The target is a bacterial acylphosphatase.

Target sequence: MIAKHLILSGRVQGVGFRDWMVTRARRLALAGWVRNRADGTLEALVAGDAPAVEELLRACRRGPPLADVTDIVETFAEPPAEPGFVKRATG

Starting antibody Fv, numbered sequentially along each chain: VH: EVQLVQSGRGLVRPGGSLRLSCAASGFTFSDYAMSWVRQGPGMGLEWVSTILMDGDVTYYVDSVKGRFTISRDNSKDTLFLHMTSLRAEDTAVYYCAKGLGEFNPVRDFSSWGQGTLVTVSS VL: DIVMTQSPSTLSASVGDRVTITCRASQSIYNWLAWYQQKPGKAPKLLMYKSSTLHTGVPSRFSGSGSGTEFTLTISSLQTDDFATYYCQKTFGVPLTFGPGTKVEIK

Predicted complex (target, then binder):
Amino acid sequence: MIAKHLILSGRVQGVGFRDWMVTRARRLALAGWVRNRADGTLEALVAGDAPAVEELLRACRRGPPLADVTDIVETFAEPPAEPGFVKRATG
Amino acid sequence: EVQLVQSGRGLVRPGGSLRLSCAASGFTFSDYAMSWVRQGPGMGLEWVSTILMDGDVTYYVDSVKGRFTISRDNSKDTLFLHMTSLRAEDTAVYYCAKGLGEFNPVRDFSSWGQGTLVTVSS
Amino acid sequence: DIVMTQSPSTLSASVGDRVTITCRASQSIYNWLAWYQQKPGKAPKLLMYKSSTLHTGVPSRFSGSGSGTEFTLTISSLQTDDFATYYCQKTFGVPLTFGPGTKVEIK
């Protein structure tokens, strides 16, 4: 089991990315959250078994159809306290 | 009401093969990860395998890797375990199990099948 | 891999006794621990999850506590229905390891 903190850059807001990520993360049995950042980036915490986390990361490089992801910064993190994967308020 | 109804007992010689099934009802099967847990005679519980909702991600305990294959048919709400190269130490009651919450990474097994006895002996 | 242990392996008790069962993980599993009850010839039943959350339909005499590496299941006043084997389980991150079990027997 691993947890990663993600910062996605590019055209990542206003393109349905948060809902897209929630849907995929739930089907991969991942815990965590996703939110928009005031600086235009997308921030997420993703936790679960390594193959499932890596699959979500692979999918995030493409994102939803209207997205244009230019960079993903990954760092290891502590897992969330609660199960499930949800959207959070803009940070 | 959640129900998990398993296939009947199996008797097989070492090196043999067997396929177990688990028919689900009372919940949206495709929204849940499913697992197999086994228990040898007089032994504790051992997690064997888990399959995620779409059937494309699978996990196995090391002792069964390469011999067991977990699969699911979401159109028929059925879980399977295909066992090959069976050994005496695989003798156990095999349970299918479902976690508490849909799309939940935590596998606290809230519902269990009735168990299927698999006996591997010469 | 994280090793799960339980103590005691067997416990003799009388109806009305307070019973405490301990589960230990070799590394922190946070609060991702479940407890199960199993009677001979039957499938396990979920008692508790997230260390201390009581599953629906489980009597309130059962309680759980702990986080990190050490967890307890407590039965405040043992009933005849409670003579069984109890397992803890790591519920997040494969392998989904069970403890070896604690058998609670009539004294």

All structures and binding outcomes here are computed estimates, and none has been measured.

## Trial 1: Heavy-chain 30 and 54

Heavy-chain S30T and D54N alter two partners of target Arg27: Ser30 in CDR-H1 makes a backbone hydrogen bond, and Asp54 in CDR-H2 a salt bridge. With both, the binder is predicted to grip worse than the reference, the best design so far, which is initially the starting antibody. No reliable pose emerges. Losing the negative charge is a plausible cause.

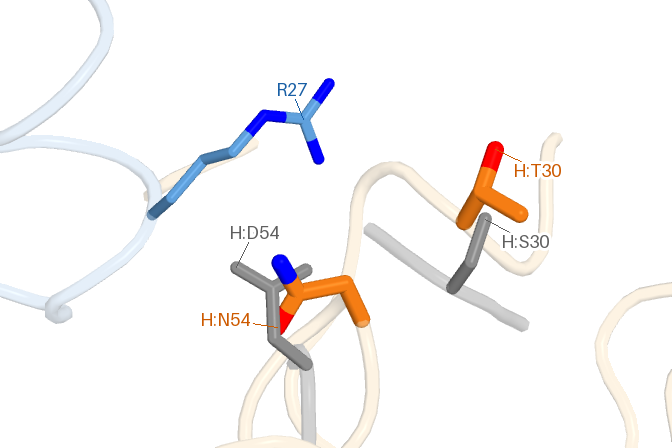
Heavy-chain D54N and S30T beside Arg27, with old side chains gray, new ones orange and target residues blue. These views use one predicted model apiece and draw its polar contacts as dashes; a bond that most other predictions lack is treated as absent in the text.

## Trial 2: Heavy-chain 30 and 103

Heavy-chain S30Q accompanies F103E, which replaces a CDR-H3 ring lying against target Arg26 and Arg27. The pair greatly weakens the predicted association and leaves the pose uncertain. Although glutamate complements arginine in charge, it may be a poor substitute for a broad packing surface.

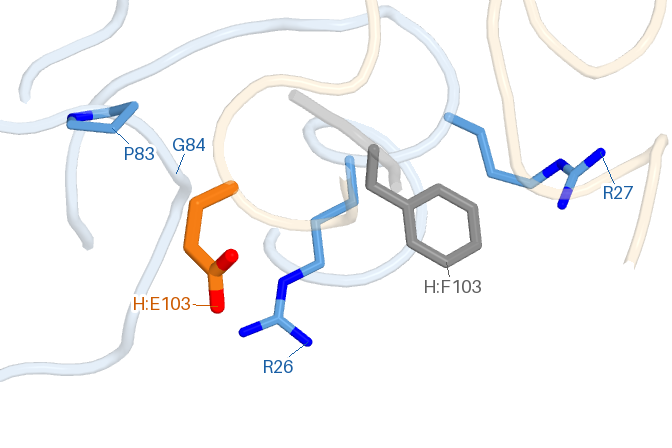
Heavy-chain F103E, overlaid on the earlier pose, near target Arg26, Arg27, Pro83 and Gly84.

## Trial 3: Heavy-chain 53, 103 and 105

Heavy-chain M53E, F103Y and P105F change residues touching target Arg27 and Ala29, Arg26 and Arg27, and Ala29 through Ala31, respectively. Predicted affinity is roughly at parity, and the reference stays.

The pose shifts. Glu53 has no stable contact, Tyr103 grazes target Gly84, and Phe105 covers Ala29 through Ala31 plus Gly84. Heavy-chain Val57 reaches target Arg27, while Tyr59 trades Asp49 for Ala29 and the Arg26 backbone. Heavy-chain Leu52 leaves target Leu28, and the Asp54 salt bridge breaks. Gains and losses apparently cancel.

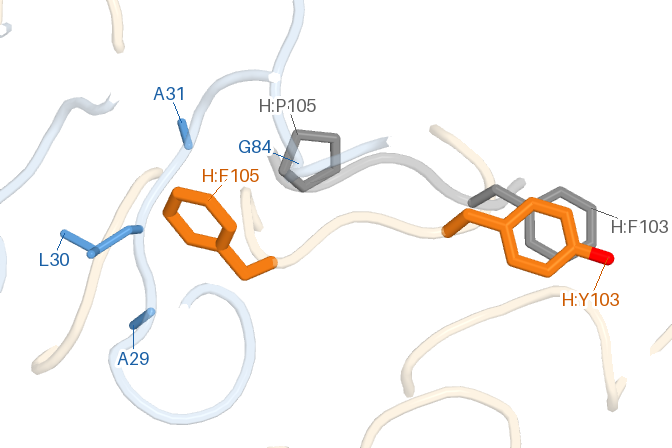
Heavy-chain P105F and F103Y near target Ala29, Leu30, Ala31 and Gly84, with the old binder overlaid on the new pose.

## Trial 4: Heavy-chain 53 and 59, light-chain 94

Heavy-chain M53K is joined by Y59H, whose tyrosine rests on target Asp49 and Pro51, and light-chain V94K, whose valine packs against Asp49 and hydrogen-bonds to it through the backbone. The modelled grip is far worse, with no dependable pose. Lys53 may be repelled by target Arg27, though any of the three could be responsible.

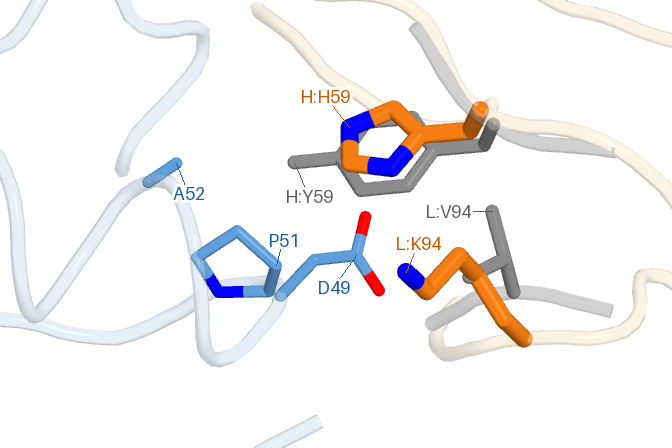
Heavy-chain Y59H and light-chain V94K, overlaid on the earlier pose, near target Asp49, Pro51 and Ala52.

## Trial 5: Light-chain 30, 50 and 92

Light-chain Y30W, K50R and F92T span all three light-chain CDRs. Tyr30 hydrogen-bonds to target Glu78 and touches Pro79, Lys50 pairs with Glu82, and Phe92 covers Met1, Ala31, Ala47 and Gly48. The computed association weakens sharply, and the pose is unresolved. Threonine probably cannot cover the ring's largely nonpolar patch.

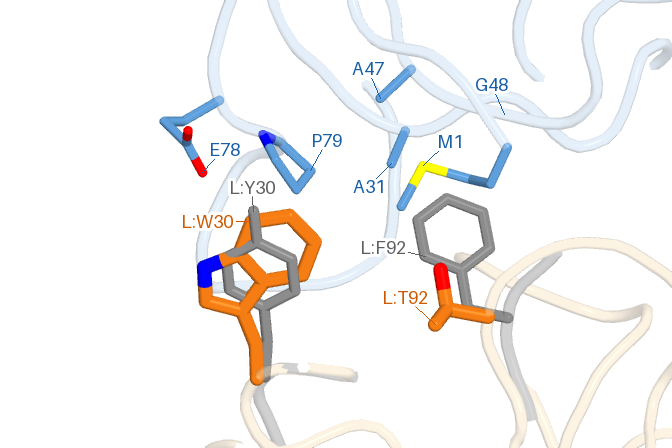
Light-chain F92T and Y30W, overlaid on the earlier pose, near target Met1, Ala31, Ala47, Gly48, Glu78 and Pro79.

## Trial 6: Heavy-chain 59, light-chain 92

Heavy-chain Y59F removes a hydroxyl near target Asp49 and Pro51, while light-chain F92V shrinks the residue on the Met1 patch. A large loss in affinity is predicted, without a trustworthy pose. Hydrophobicity alone may not suffice at 92, although the missing hydroxyl could also matter.

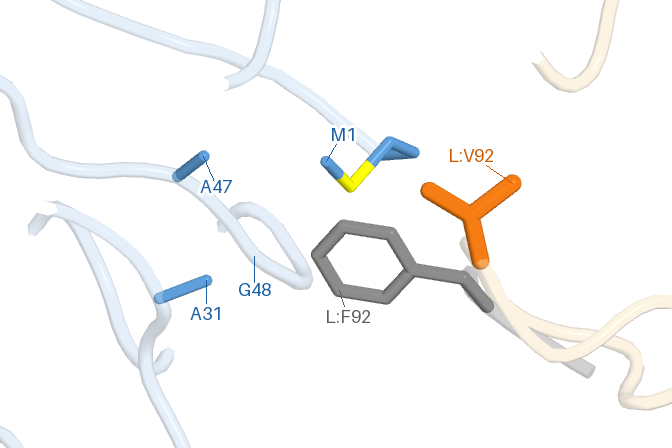
Light-chain F92V beside target Met1, Ala31, Ala47 and Gly48.

## Trial 7: Heavy-chain 54

Heavy-chain D54Q makes the salt-bridge partner of target Arg27 longer and neutral. The binder is expected to grip far worse, and no clear pose is found. This lone substitution shows that Asp54 matters in the model, probably through its charge and short reach.

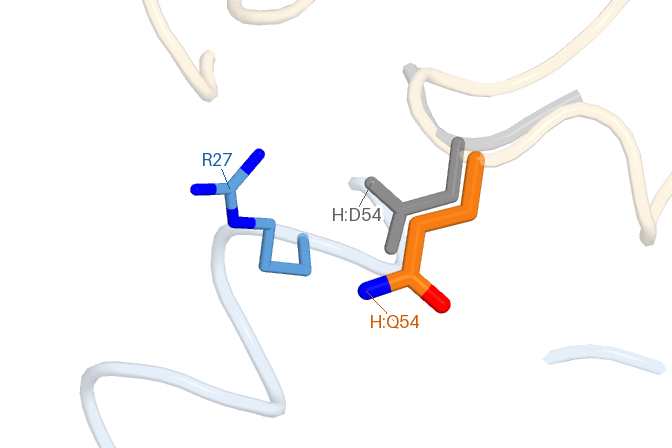
Heavy-chain D54Q beside target Arg27.

## Trial 8: Heavy-chain 54, light-chain 32 and 93

Heavy-chain D54E lengthens the acid facing target Arg27. Light-chain W32F reduces a ring lying along target Ala81 through Pro83, and G93L enlarges a residue that skims Met1 and Asp49. Predicted association is much weaker, and the pose is uncertain. Each retains its acidic or nonpolar character, so altered shape is a likely cause.

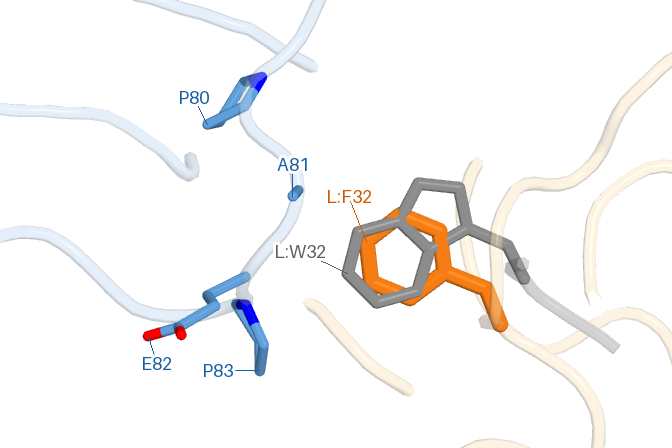
Light-chain W32F beside target Pro80, Ala81, Glu82 and Pro83.

## Trial 9: Heavy-chain 57

Heavy-chain V57L extends a CDR-H2 residue that only brushes target Leu28. The binder shows a large predicted gain in affinity and becomes the reference. Leu57 packs against target Pro51 and Ala52, suggesting that one extra carbon brings this nonpolar helical surface within reach.

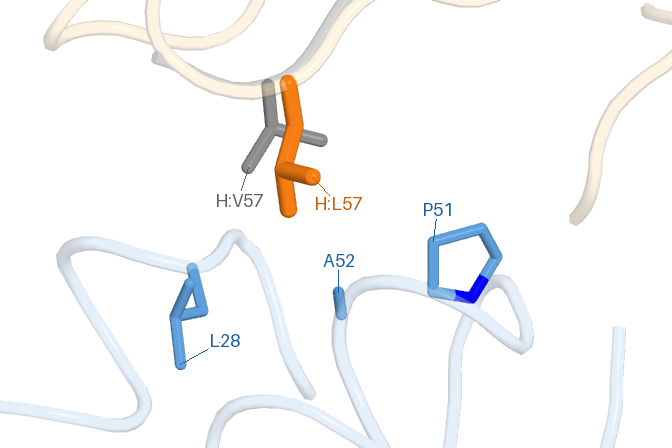
Heavy-chain V57L beside target Leu28, Pro51 and Ala52.

## Trial 10: Heavy-chain 105

Heavy-chain P105S replaces the proline resting on target Ala29, Leu30 and Ala31. The predicted grip is far worse, with no settled pose. A polar hydroxyl probably suits this nonpolar surface poorly.

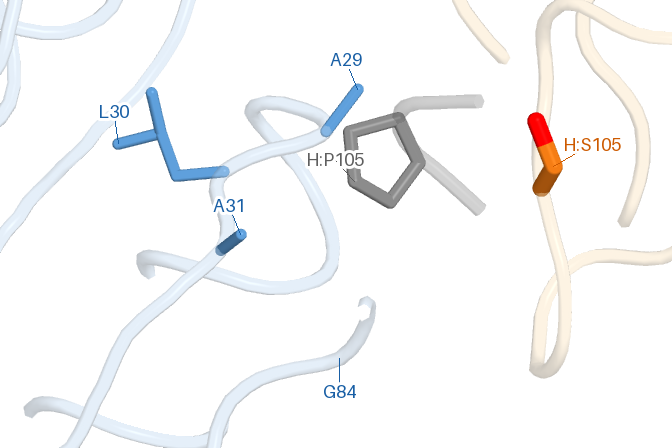
Heavy-chain P105S, overlaid on the earlier pose, near target Ala29, Leu30, Ala31 and Gly84.

## Trial 11: Heavy-chain 57, light-chain 30 and 92

Heavy-chain L57F puts a ring against target Pro51 and Ala52. Light-chain Y30F removes the hydroxyl facing target Glu78, and F92Y adds one at the Met1 patch. The modelled association weakens greatly, leaving no reliable pose. Crowding, a lost hydrogen bond or a buried hydroxyl could each contribute.

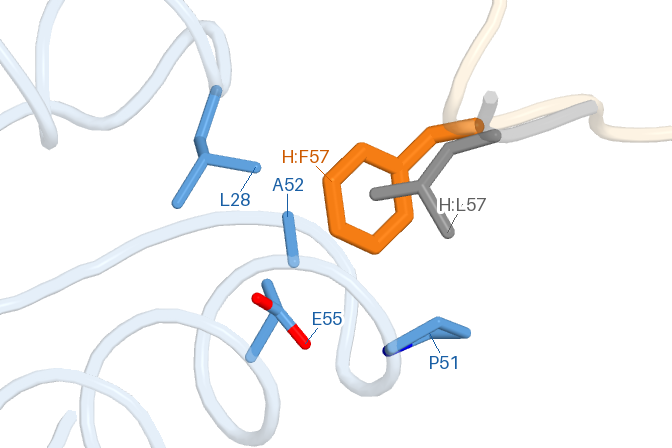
Heavy-chain L57F, overlaid on the earlier pose, near target Leu28, Pro51, Ala52 and Glu55.

## Trial 12: Heavy-chain 54 and 103

Heavy-chain D54E and F103V alter the salt bridge and ring contact at the target's Arg26–Arg27 pair. Computed affinity falls steeply, and the pose is undetermined. Glutamate may overreach, or valine may cover too little of the arginines.

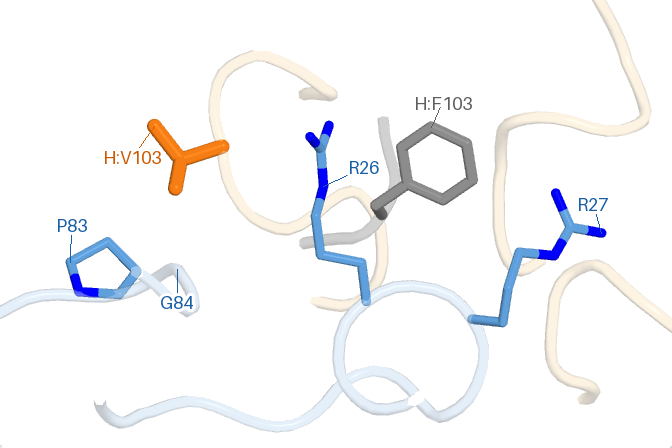
Heavy-chain F103V, overlaid on the earlier pose, near target Arg26, Arg27, Pro83 and Gly84.

## Trial 13: Heavy-chain 33 and 105

Heavy-chain A33T changes a CDR-H1 residue with no lasting target contact, and P105A trims the proline on target Ala29 through Ala31. The binder is predicted to grip better, and both substitutions enter the reference.

Thr33 grazes target Ala29, Ala105 retains Leu30 and Ala31, and heavy-chain Asn104 now meets target Pro83. Alanine may let the loop settle while staying nonpolar, unlike serine, but its effect is not separated from that of Thr33.

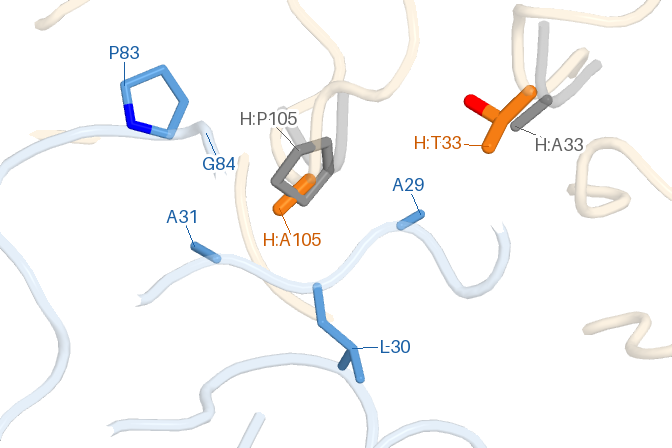
Heavy-chain P105A and A33T near target Ala29, Leu30, Ala31, Pro83 and Gly84.

## Trial 14: Heavy-chain 30 and 103, light-chain 94

Heavy-chain S30N and F103W change residues contacting target Arg27 and Arg26, respectively, while light-chain V94A shortens the side chain on target Asp49. Together they weaken the predicted association. Both backbone hydrogen bonds survive and Trp103 still touches Arg26, but Ala94 no longer packs against Asp49, which may explain the decline.

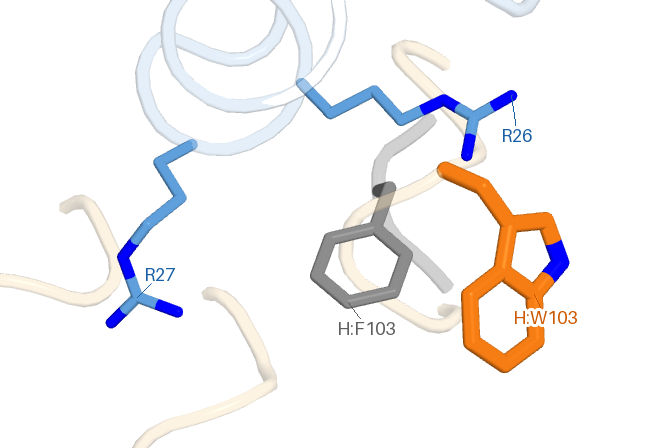
Heavy-chain F103W beside target Arg26 and Arg27.

## Trial 15: Light-chain 92 and 93

Light-chain F92I replaces the ring now on target Met1, Ala47 and Gly48, and G93E changes the glycine skimming Met1 and Asp49. A large loss in affinity is expected, and no convincing pose forms. Lost ring packing may be compounded by repulsion between Glu93 and target Asp49.

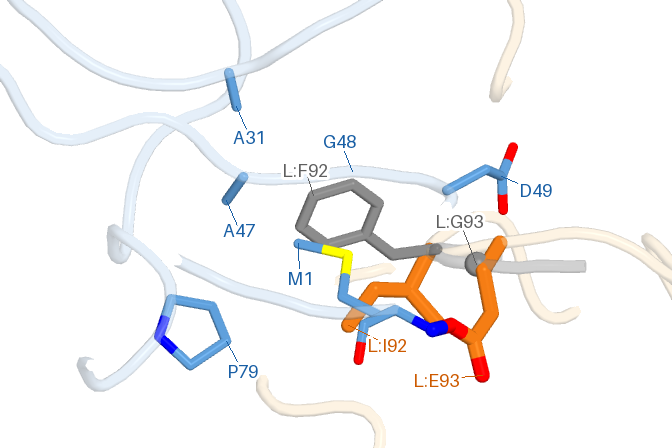
Light-chain F92I and G93E near target Met1, Ala31, Ala47, Gly48, Asp49 and Pro79.

## Trial 16: Heavy-chain 58, light-chain 92

Light-chain F92I, on the same patch, is paired with heavy-chain T58K, at a position without stable target contact. The modelled grip is far worse. Lys58 likewise makes no stable contact, while Ile92 keeps target Met1 but loses Ala47 and Gly48. The ring therefore seems necessary to reach that strand.

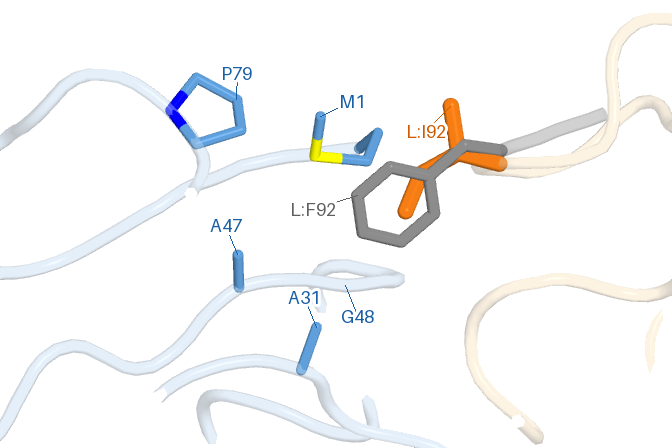
Light-chain F92I near target Met1, Ala31, Ala47, Gly48 and Pro79.

## Trial 17: Heavy-chain 99 and 106, light-chain 53

Heavy-chain G99P and light-chain T53N change residues with no persistent target contact, while heavy-chain V106S changes one resting on target Pro83. The set strengthens the predicted association and is retained.

Pro99 and Asn53 remain out of contact, Ser106 still touches Pro83, and heavy-chain Ala105 gains a backbone-to-backbone hydrogen bond with Pro83. Proline may steady CDR-H3, or serine may allow a closer approach, but no substitution is isolated.

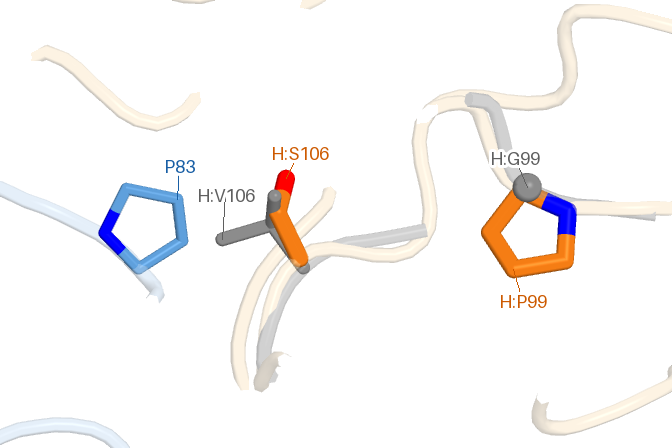
Heavy-chain V106S and G99P with target Pro83.

## What the target favors

The best design carries heavy-chain A33T, V57L, G99P, P105A and V106S with light-chain T53N. It is predicted to bind far better than the starting antibody, with a confidently modelled interface.

Final sequence: VH: EVQLVQSGRGLVRPGGSLRLSCAASGFTFSDYTMSWVRQGPGMGLEWVSTILMDGDLTYYVDSVKGRFTISRDNSKDTLFLHMTSLRAEDTAVYYCAKPLGEFNASRDFSSWGQGTLVTVSS VL: DIVMTQSPSTLSASVGDRVTITCRASQSIYNWLAWYQQKPGKAPKLLMYKSSNLHTGVPSRFSGSGSGTEFTLTISSLQTDDFATYYCQKTFGVPLTFGPGTKVEIK

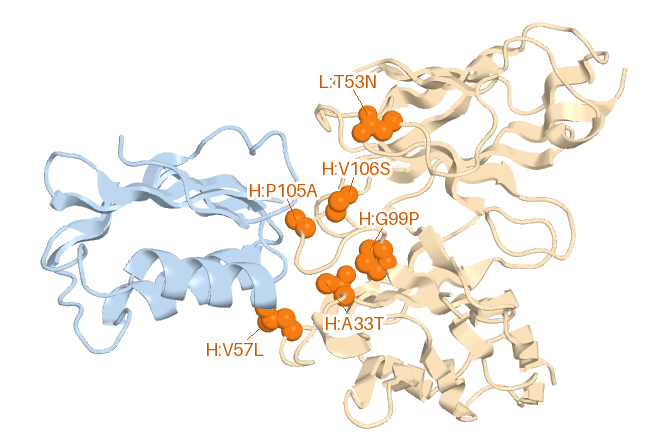
The whole final complex, with the target pale blue, the binder pale orange and the changed side chains as orange spheres.

On the heavy chain, the predictions favor short acids at target Arg27, supplied by Asp54 and, in the final model, Asp31. Phe103, Met53 and Leu52 pack along the target's Arg26–Ala29 stretch. Medium-sized, nonpolar Leu57 suits target Pro51 and Ala52, with Tyr59 alongside and Arg107 pairing with target Asp49. Small, nonpolar Ala105 fits against target Leu30 and Ala31, while its backbone and neighbors engage Pro83.

On the light chain, the predictions favor the Phe92 ring over target Met1, Ala47 and Gly48, and Val94 against Asp49. Tyr30, Trp32 and Lys50 hold the target's Glu78–Pro83 loop through a hydrogen bond, broad packing and a salt bridge.

The clearest substitutions to avoid are heavy-chain D54Q and P105S, each sharply unfavorable alone in the predictions. Every variant replacing light-chain Phe92 also fares far worse, although always alongside other changes. The modelled gains come from modest adjustments around these anchors that leave the salt bridges and aromatic residues in place.